Antibody variants against the phosphocarrier protein NPr

The target was the phosphocarrier protein NPr, with this sequence: MDKVIRRMEIVNEKGLHARAAAKLVEVVEGFDARAEVSCNGQSASGDSIMGLLMLAAAKGTTIDVEVVGPDATPLAEAVSALVADRFGESM

The starting binder was an antibody Fv, with these heavy and light variable domains: VH: EVQLVQSGAEVKKPGASVKVSCKASGYNITYYYMHWVRQAPGQGLEWIGYINVRKGKATYARKFQGRVTMTADTSTSTVYMELSSLRSEDTAVYYCARSRLYLTNDLGYWGQGTLVTVSS VL: DVQVTQSPSSLSASVGDRVTITCRSSQSLLDMYGFQRLSWYLHKPGKAPQLLIYEGEYRNSGVPDRFSGSGSGTDFTLTISSLQPEDFATYYCQQGVSERPTFGQGTKVEIK

A model of the two together, with the target as the first chain:
């Protein structure tokens, strides 16, 4: 069982808001792996929109993403790419 | 920068096959689906299928089932679409296209197109 | 399969006009995550198609703000607020909710 940890910065204007959280959940559910997202001493499952929203990760916030499972490496890279692409938002 | 560069134009006779390549750069092809879309003269855009490169598994439009095969070579970052039993109606510009994001069917990146002409 | 139908099939307009194109789907394009899986593309002869609008209303990167999308469920609209000479093209809607995406038949926009 592979385990991957990535640290990344929120770069979209709205941060990890409802639409961004839904995008993250959609990505996570496409892989045979689980993600845990941590920020400001709090953590949430990468498949929980409400949990992700409670992190209140605004633009400029650093999050840690821990991924475990057979698809840990490709999911970690997909999450990193999603965050770097502003969760698909123009700003 | 994401770039998709396709192979050059092809002229084929009816009954032959054609294999069009799409070389990707600027991203890892195993994390995104690659779609193929064509446009015949005077016609609209027509979706042909996509390949999940990581799993090596393709999904094809019902019209093309049995005539099209999509494959990938991760060592060269190249995806292929092969269309067999060509007919004159298969004359078209063929595009490879990558989804904007993983798991989406909105096609944000496109190759330059490959003209395939089928004539006797 | 999910079908999408555009209206009109073609139109003529002058530079500066407001242009509206509609797309109607045979079933709802709202997916389980709450996204409207309807996209709009611009296609000019000799060029690759260009994604304009994704998820019903969001402009793709680099798309001018005169292009806007609206609608939900089965009915969607692309609006060009002030038509420019470079907007002469054929426009396509495309559903992405199902395993097999499908395109509308296209709308040709001609500049008078």
């Amino acid at each position: 069982m592979d385990k991957v940890i990535r640290r990344m910065e929120i770069v979209n204007e709205k941060g990890l808001h409802a639409r961004a959280a839904a995008k993250l959940v959609e990505v996570v559910e496409g892989f045979d792996a689980r993600a845990e997202v941590s920020c400001n001493g709090q953590s949430a499952s990468g498949d929980s929109i409400m949990g992700l929203l409670m992190l209140a990760a605004a633009k400029g916030t650093t999050i840690d993403v821990e991924v475990v499972g057979p698809d840990a490496t490709p999911l970690a890279e997909a999450v990193s790419a999603l965050v770097a692409d502003r969760f698909g938002e123009s700003m | 920068e994401v770039q998709l560069v396709q192979s050059g134009a092809e002229v084929k006779k009816p009954g032959a096959s054609v294999k069009v390549s799409c070389k990707a750069s600027g991203y890892n092809i195993t994390y995104y689906y690659m779609h193929w879309v064509r446009q015949a003269p005077g016609q609209g855009l027509e979706w042909i299928g996509y390949i999940n490169v990581r799993k090596g598994k393709a999904t094809y439009a019902r019209k093309f089932q049995g005539r099209v095969t999509m494959t990938a070579d991760t060592s060269t970052s190249t995806v292929y679409m092969e269309l067999s039993s060509l007919r004159s109606e298969d004359t078209a510009v063929y595009y490879c296209a990558r989804s904007r994001l993983y798991l989406t069917n909105d096609l944000g990146y496109w190759g330059q197109g490959t003209l395939v002409t089928v004539s006797s | 399969d999910v079908q999408v139908t555009q209206s009109p099939s073609s139109l003529s307009a002058s530079v500066g006009d407001r242009v509206t194109i509609t797309c109607r789907s045979s079933q709802s394009l709202l997916d389980m995550y709450g996204f409207q899986r309807l996209s709009w593309y611009l296609h000019k002869p000799g060029k690759a198609p260009q994604l304009l609008i994704y998820e019903g209303e969001y402009r793709n990167s680099g798309v001018p703000d005169r292009f806007s999308g609206s609608g939900s469920g089965t009915d969607f609209t692309l609006t060009i607020s002030s038509l420019q000479p470079e907007d002469f093209a054929t426009y396509y809607c495309q559903q992405g909710v199902s395993e097999r995406p499908t395109f509308g038949q296209g709308t040709k926009v001609e500049i008078k």

Nothing was measured at the bench; all structures and binding effects were predicted by a model. Binder residues carry H: for the heavy chain or L: for the light chain, target residues carry no prefix, and numbering runs sequentially along each chain.

The site lay on two helical stretches of NPr, Arg19 to Gly30 and Pro74 to Asp85, and on nearby loops. The light chain faced basic Arg19 and Lys23 and acidic Glu26 and Glu29. The heavy chain's third binding loop, CDR-H3, reached from Lys23 to Phe31, while its other loops met Asp71, Pro74 and Glu77. Each mutant was built on, and compared with, the best design so far, called the current lead.

The first mutant had lysine in place of H:Asn28, which had no steady target contact, and tyrosine in place of L:Phe35, which lay against Arg19, Ala22 and Lys23. It was predicted to bind worse than the start. No reliable pose emerged. An added hydroxyl may have been awkward against the target helix, but neither substitution was tested alone.

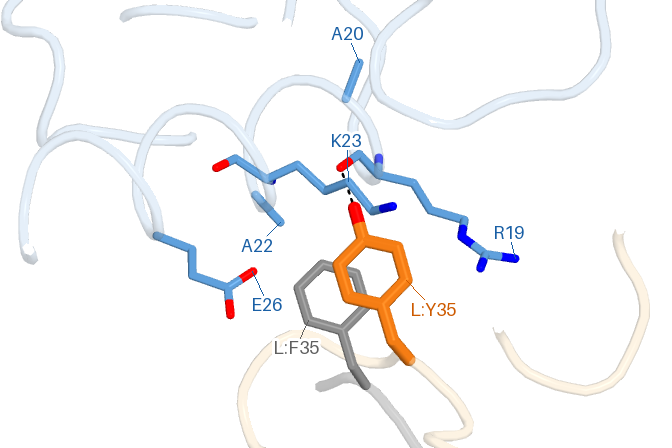
Tyrosine in place of L:Phe35 near Arg19, Ala22 and Lys23, with the old side chain gray, the new one orange and target residues blue. Each close-up shows one of several predicted models, with close polar atoms joined by dashes; the discussion ignores those that don't recur across predictions.

Next came arginine in place of H:Tyr102, a CDR-H3 residue that rested on Phe31. Computed binding went down. The model could not place this mutant with confidence, though a long, charged side chain plausibly suited that nonpolar patch poorly.

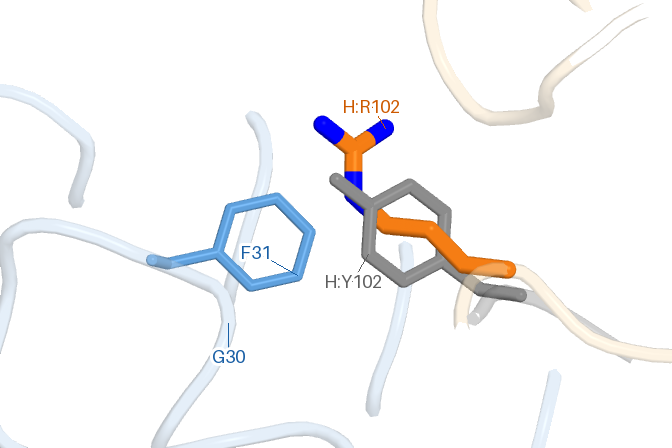
Arginine in place of H:Tyr102, laid onto the earlier design's pose beside Gly30 and Phe31.

In CDR-L1, glutamate was tried in place of L:Tyr33, which lay along Glu26 and Glu29 and hydrogen-bonded to the latter. This was predicted to destabilize the complex severely. The new contacts were uncertain, but the likely cost was twofold: a lost ring, and a negative charge beside two others.

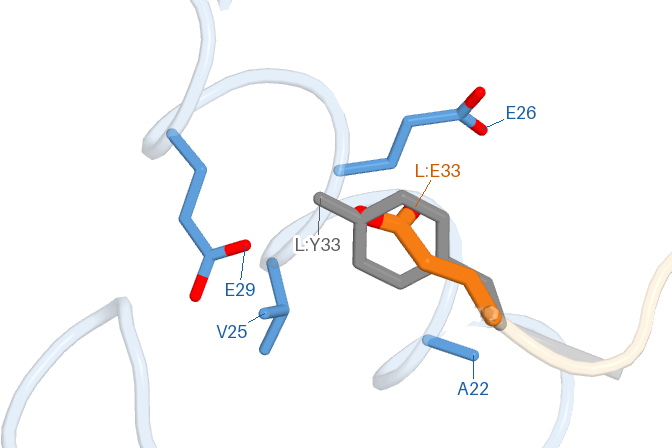
Glutamate in place of L:Tyr33, overlaid on the earlier design's pose near Val25, Glu26 and Glu29.

Lysine in place of L:Tyr33 brought the opposite charge to the position facing those two glutamates. This was computed to be unfavorable, though less so than glutamate. It gave no dependable pose. A complementary charge apparently could not make up for the tyrosine's flat surface and hydrogen bond.

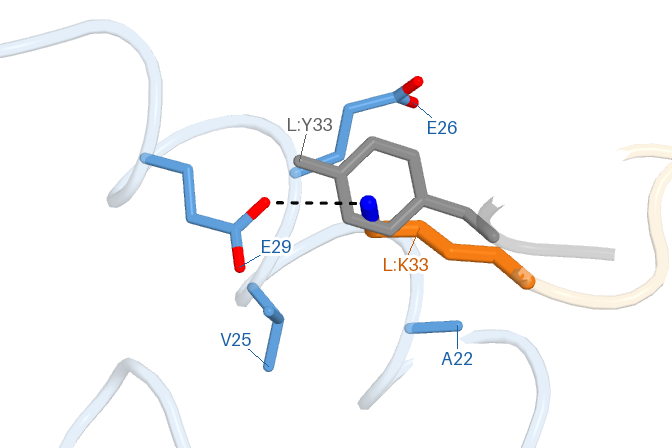
Lysine in place of L:Tyr33, with Ala22, Val25, Glu26 and Glu29.

Another mutant combined lysine in place of L:Tyr33 with tyrosine in place of L:Phe35, changing two rings that touched the helix between Arg19 and Glu29. It was predicted to bind worse than the start, which remained the current lead. Its placement was unresolved, and since the lysine alone had fared similarly, the comparison said little about the tyrosine.

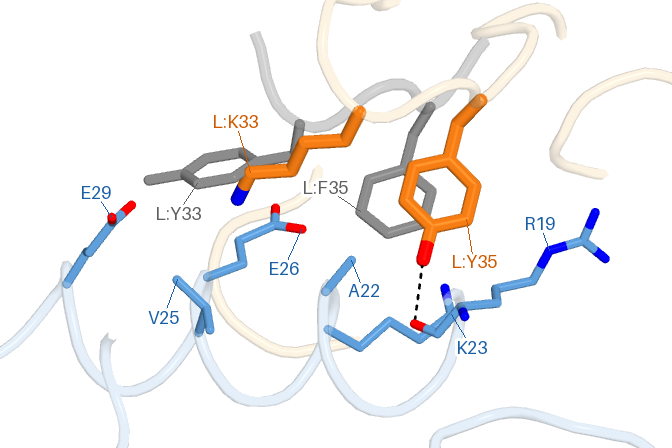
Tyrosine in place of L:Phe35 and lysine in place of L:Tyr33, near Arg19, Lys23, Glu26 and Glu29.

Phenylalanine in place of H:Leu101 was then paired with lysine in place of L:Phe35. Both old residues touched Lys23, and L:Phe35 also met Arg19 and Ala22. Computed binding fell sharply. There was no trustworthy structure to inspect; the lysine may have been repelled by the two basic target residues, or the larger ring may have crowded CDR-H3.

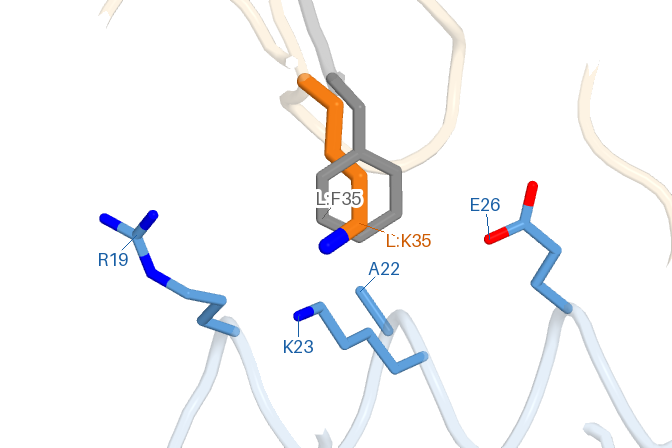
Lysine in place of L:Phe35, beside Arg19, Ala22 and Lys23.

In CDR-H1, isoleucine went in place of H:Tyr31, which contacted Pro74 and Glu77 and hydrogen-bonded to that glutamate. The substitution was predicted to stabilize the complex, and this mutant became the current lead. The isoleucine settled against Glu77 and Ala78. Elsewhere, H:Asn28 gained a hydrogen bond to Glu77, and H:Tyr102 reached Val27. The shorter, branched side chain probably let the heavy chain sit closer, with a neighbor taking over the polar contact.

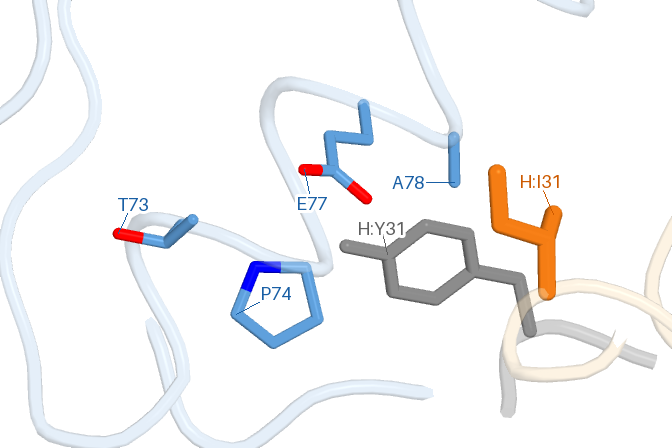
Isoleucine in place of H:Tyr31, with Pro74, Glu77 and Ala78.

On that background came tryptophan in place of L:Phe35, the ring over Arg19, Ala22 and Lys23. The mutant was predicted to bind far worse. No convincing pose was found, but the double ring may have been too large for a space that accommodated phenylalanine.

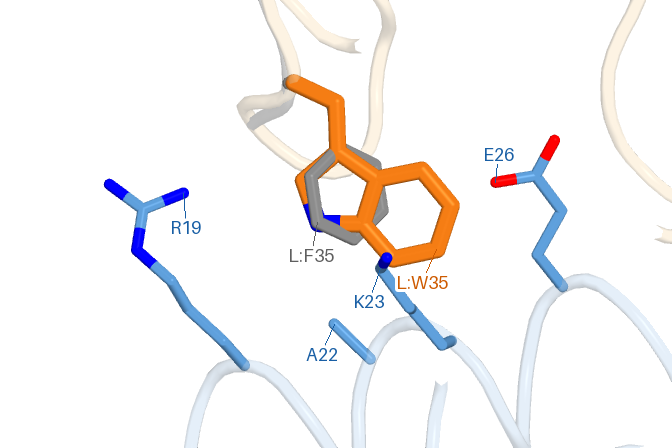
Tryptophan in place of L:Phe35, near Arg19, Ala22, Lys23 and Glu26.

In CDR-L2, phenylalanine was put in place of L:Tyr58, which in the current lead simply leaned on Arg19. Computed binding was essentially unchanged, and the tyrosine stayed. The new ring made the same contact, suggesting that the hydroxyl contributed little in this design.

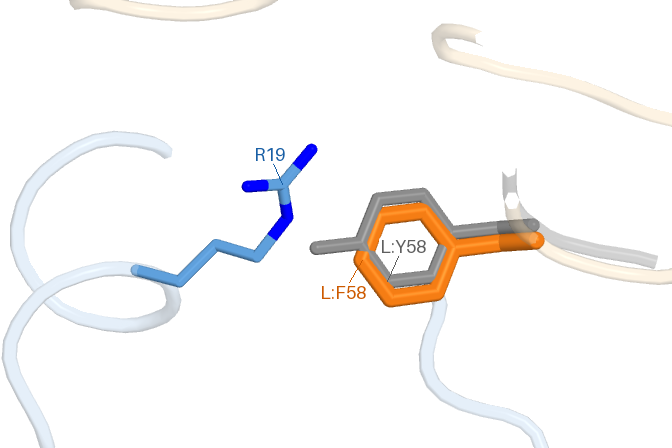
Phenylalanine in place of L:Tyr58, next to Arg19.

Alanine in place of L:Tyr33 shortened a side chain that now covered Val25, Glu26 and Glu29, still hydrogen-bonding to Glu29. This was computed to be highly unfavorable. The pose was uncertain, but alanine added neither charge nor bulk, so the loss of the tyrosine itself was the likely cause.

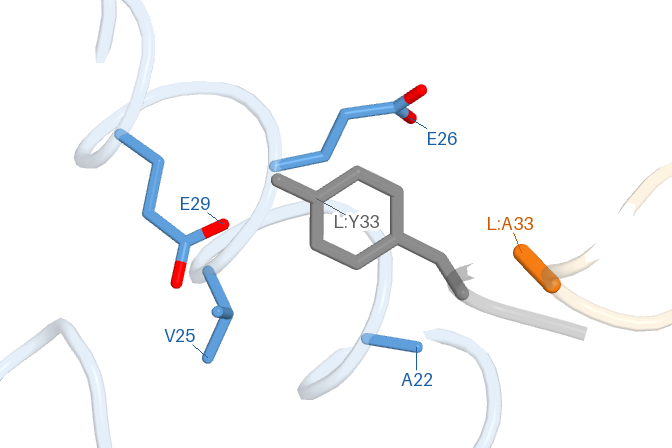
Alanine in place of L:Tyr33, with Val25, Glu26 and Glu29.

Back in CDR-H3, leucine was tried in place of H:Arg100, whose positive charge sat near that of Lys23. Predicted binding stayed about level, and the substitution was not kept. The leucine only grazed Asp85. Removing the like charge was apparently not enough by itself.

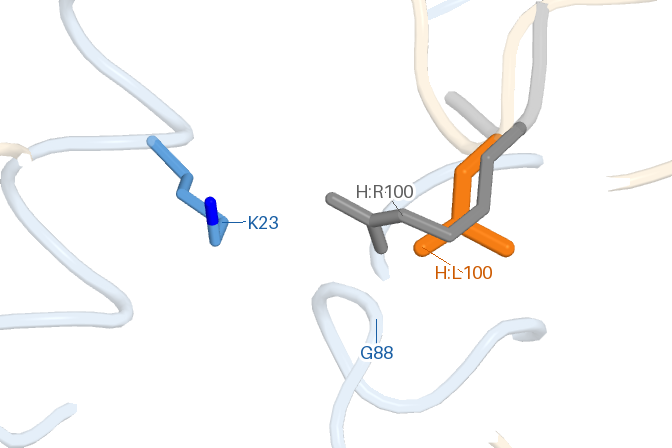
Leucine in place of H:Arg100, with Lys23 and Gly88.

The next mutant had methionine in place of both H:Leu101, which touched Lys23 and Leu82, and L:Tyr33, which spanned Val25, Glu26 and Glu29. Together they were predicted to destabilize the complex. H:Met101 kept the leucine's partners, and H:Leu103 gained a contact with Glu26, but L:Met33 touched only Ala22 and made no hydrogen bond to Glu29. That suggested the light-chain substitution was the costlier, although it was not isolated.

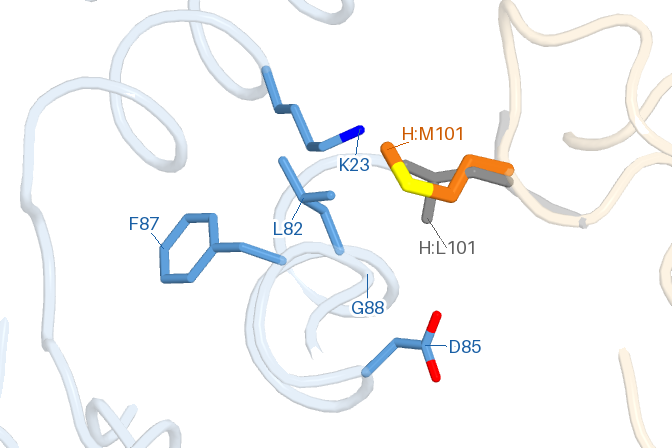
Methionine in place of H:Leu101, near Lys23, Leu82 and Phe87.

Then came phenylalanine in place of H:Arg100, the neighbor of Lys23, along with lysine in place of L:Met32, which had no consistent target contact. Computed binding went up, and both substitutions joined H:Ile31 in the current lead. H:Phe100 lay against Gly88, while L:Lys32 just brushed Glu29. H:Leu101 also reached Phe87, and L:Arg37 was no longer close to the like charge of Lys23. A flat ring on the exposed backbone of a glycine may have supplied packing that leucine had not, and the lysine may have suited its acidic surroundings, but the credit could not be divided.

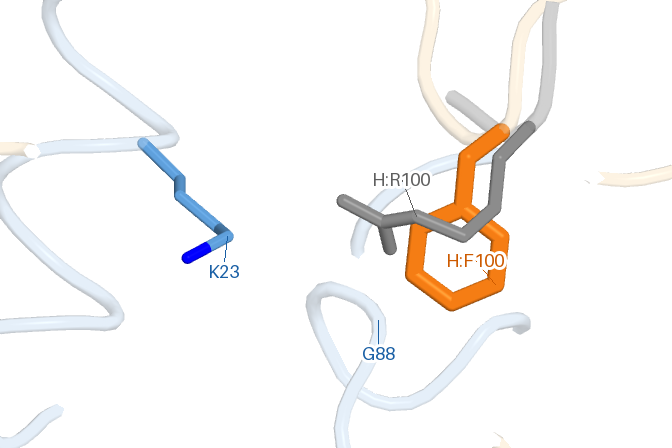
Phenylalanine in place of H:Arg100, with Lys23 and Gly88.

Methionine in place of L:Tyr33 was also combined with tyrosine in place of L:Arg37. The old tyrosine contacted Glu26 and Glu29, and the arginine formed a salt bridge with Glu26. This mutant was predicted to bind much worse. The model settled on no clear arrangement, perhaps because the acidic patch had lost two partners at once.

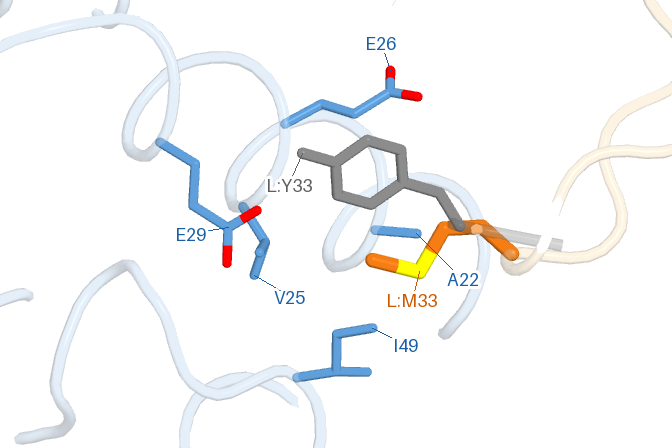
Methionine in place of L:Tyr33, near Ala22, Val25, Glu26 and Glu29.

Proline was then put in place of H:Tyr102, which at this stage rested on Val27. Computed binding rose sharply, making this mutant the current lead. The proline tucked against Ala78, and neighboring H:Leu103 gained contacts with Val27 and Gly30. Proline is compact and restricts the backbone, so it may have shaped the loop and made room for the leucine, as the long, flexible arginine tried here earlier presumably could not.

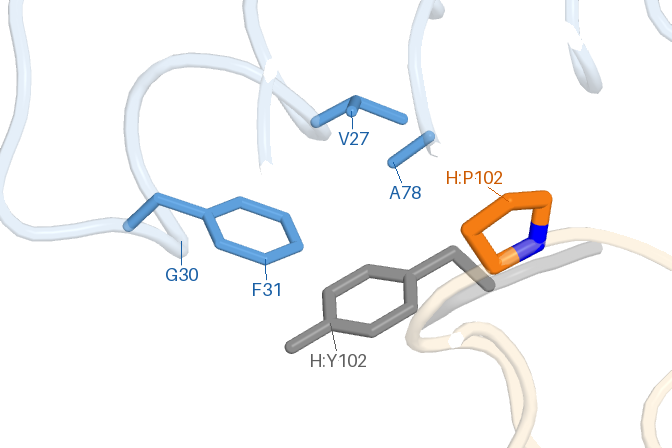
Proline in place of H:Tyr102, among Val27, Gly30, Phe31 and Ala78.

Another mutant put asparagine in place of both H:Phe100, which covered Gly88, and L:Arg37, the salt-bridge partner of Glu26. The pair was computed to be unfavorable. H:Asn100 scarcely reached Asp85, and L:Asn37 made no lasting contact. Arg19 also lost its packing with L:Phe35 and a hydrogen bond from L:Tyr58. The small polar side chains were probably too short to replace the old ones, and the loosening seemed to spread.

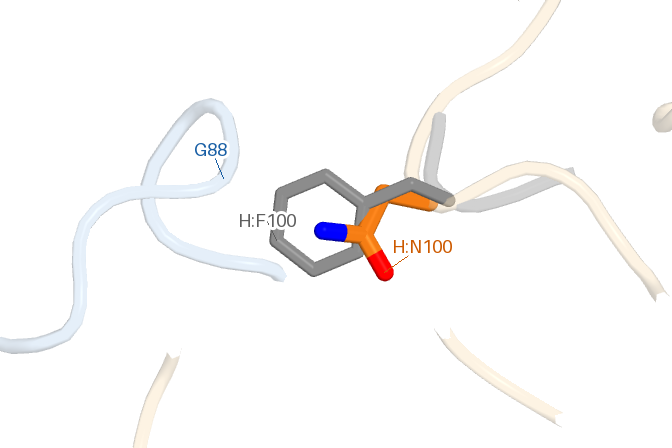
Asparagine in place of H:Phe100, shown with Gly88.

Tryptophan in place of H:Leu103 was tried together with leucine in place of L:Tyr58. The old leucine nestled among Val27, Gly30 and Phe31, and the tyrosine both touched and hydrogen-bonded to Arg19. These substitutions were predicted to destabilize the complex greatly. H:Trp103 met Glu26 instead, and L:Leu58 stayed against Arg19 without the hydrogen bond. Although L:Glu57 gained a salt bridge to Arg19, H:Phe100 lost Gly88, and H:Leu101 lost Phe87 and Gly88. The bulky tryptophan may have displaced CDR-H3, though the light-chain substitution could also have contributed.

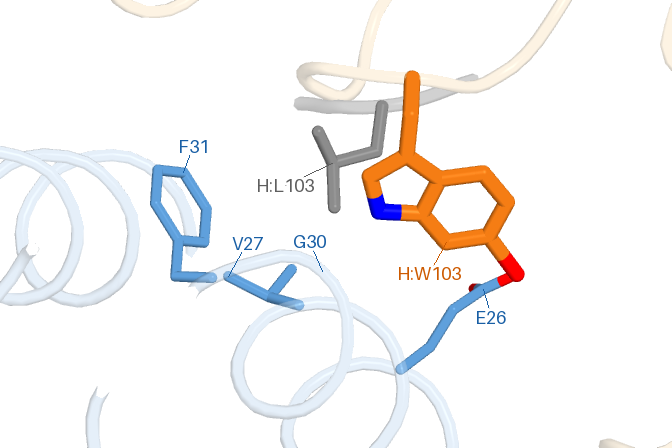
Tryptophan in place of H:Leu103, with Glu26, Val27, Gly30 and Phe31.

The best design overall therefore carried H:Ile31, H:Phe100, H:Pro102 and L:Lys32. It was predicted to bind far better than the start, with a confidently modelled interface.

Its sequence was: VH: EVQLVQSGAEVKKPGASVKVSCKASGYNITIYYMHWVRQAPGQGLEWIGYINVRKGKATYARKFQGRVTMTADTSTSTVYMELSSLRSEDTAVYYCARSFLPLTNDLGYWGQGTLVTVSS VL: DVQVTQSPSSLSASVGDRVTITCRSSQSLLDKYGFQRLSWYLHKPGKAPQLLIYEGEYRNSGVPDRFSGSGSGTDFTLTISSLQPEDFATYYCQQGVSERPTFGQGTKVEIK

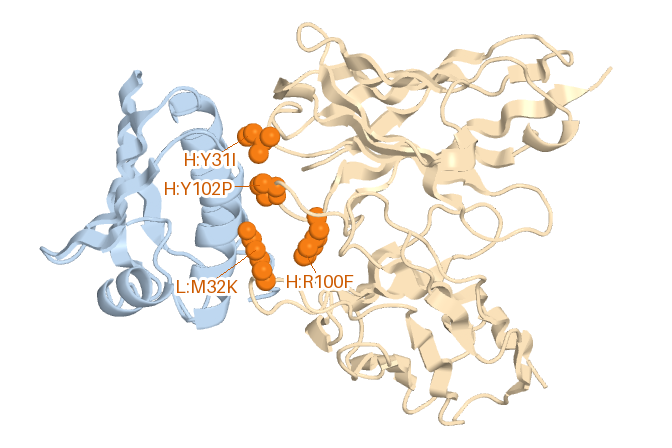
The whole final complex, with NPr pale blue, the binder pale orange and the side chains that differ from the start as orange spheres.

So what did this target want from a binder? On the heavy chain, the predictions favored compact nonpolar residues near Ala78: isoleucine at H:31 and, above all, proline at H:102, each supported by a single substitution. Around them, H:Leu103 covered Val27, Gly30 and Phe31, H:Leu101 lay among Lys23, Leu82, Phe87 and Gly88, and H:Phe100 set a ring on Gly88, although the evidence for those three came from paired substitutions. H:Asn28 and H:Arg54 added modelled polar contacts with Glu77 and Asp71, respectively.

On the light chain, the predictions favored tyrosine at L:33, packed along the helix and hydrogen-bonded to Glu29, and phenylalanine at L:35, over Arg19, Ala22 and Lys23. Either of those rings served at L:58. Complementary charges flanked them, with L:Arg37 paired to Glu26 and L:Glu55, which was never varied, paired to Arg19 and Lys23. The predictions argued against trading L:Tyr33 for a small or charged residue, enlarging L:Phe35 to tryptophan or putting arginine at H:102, and, less certainly, against removing L:Arg37 or adding bulk at H:103.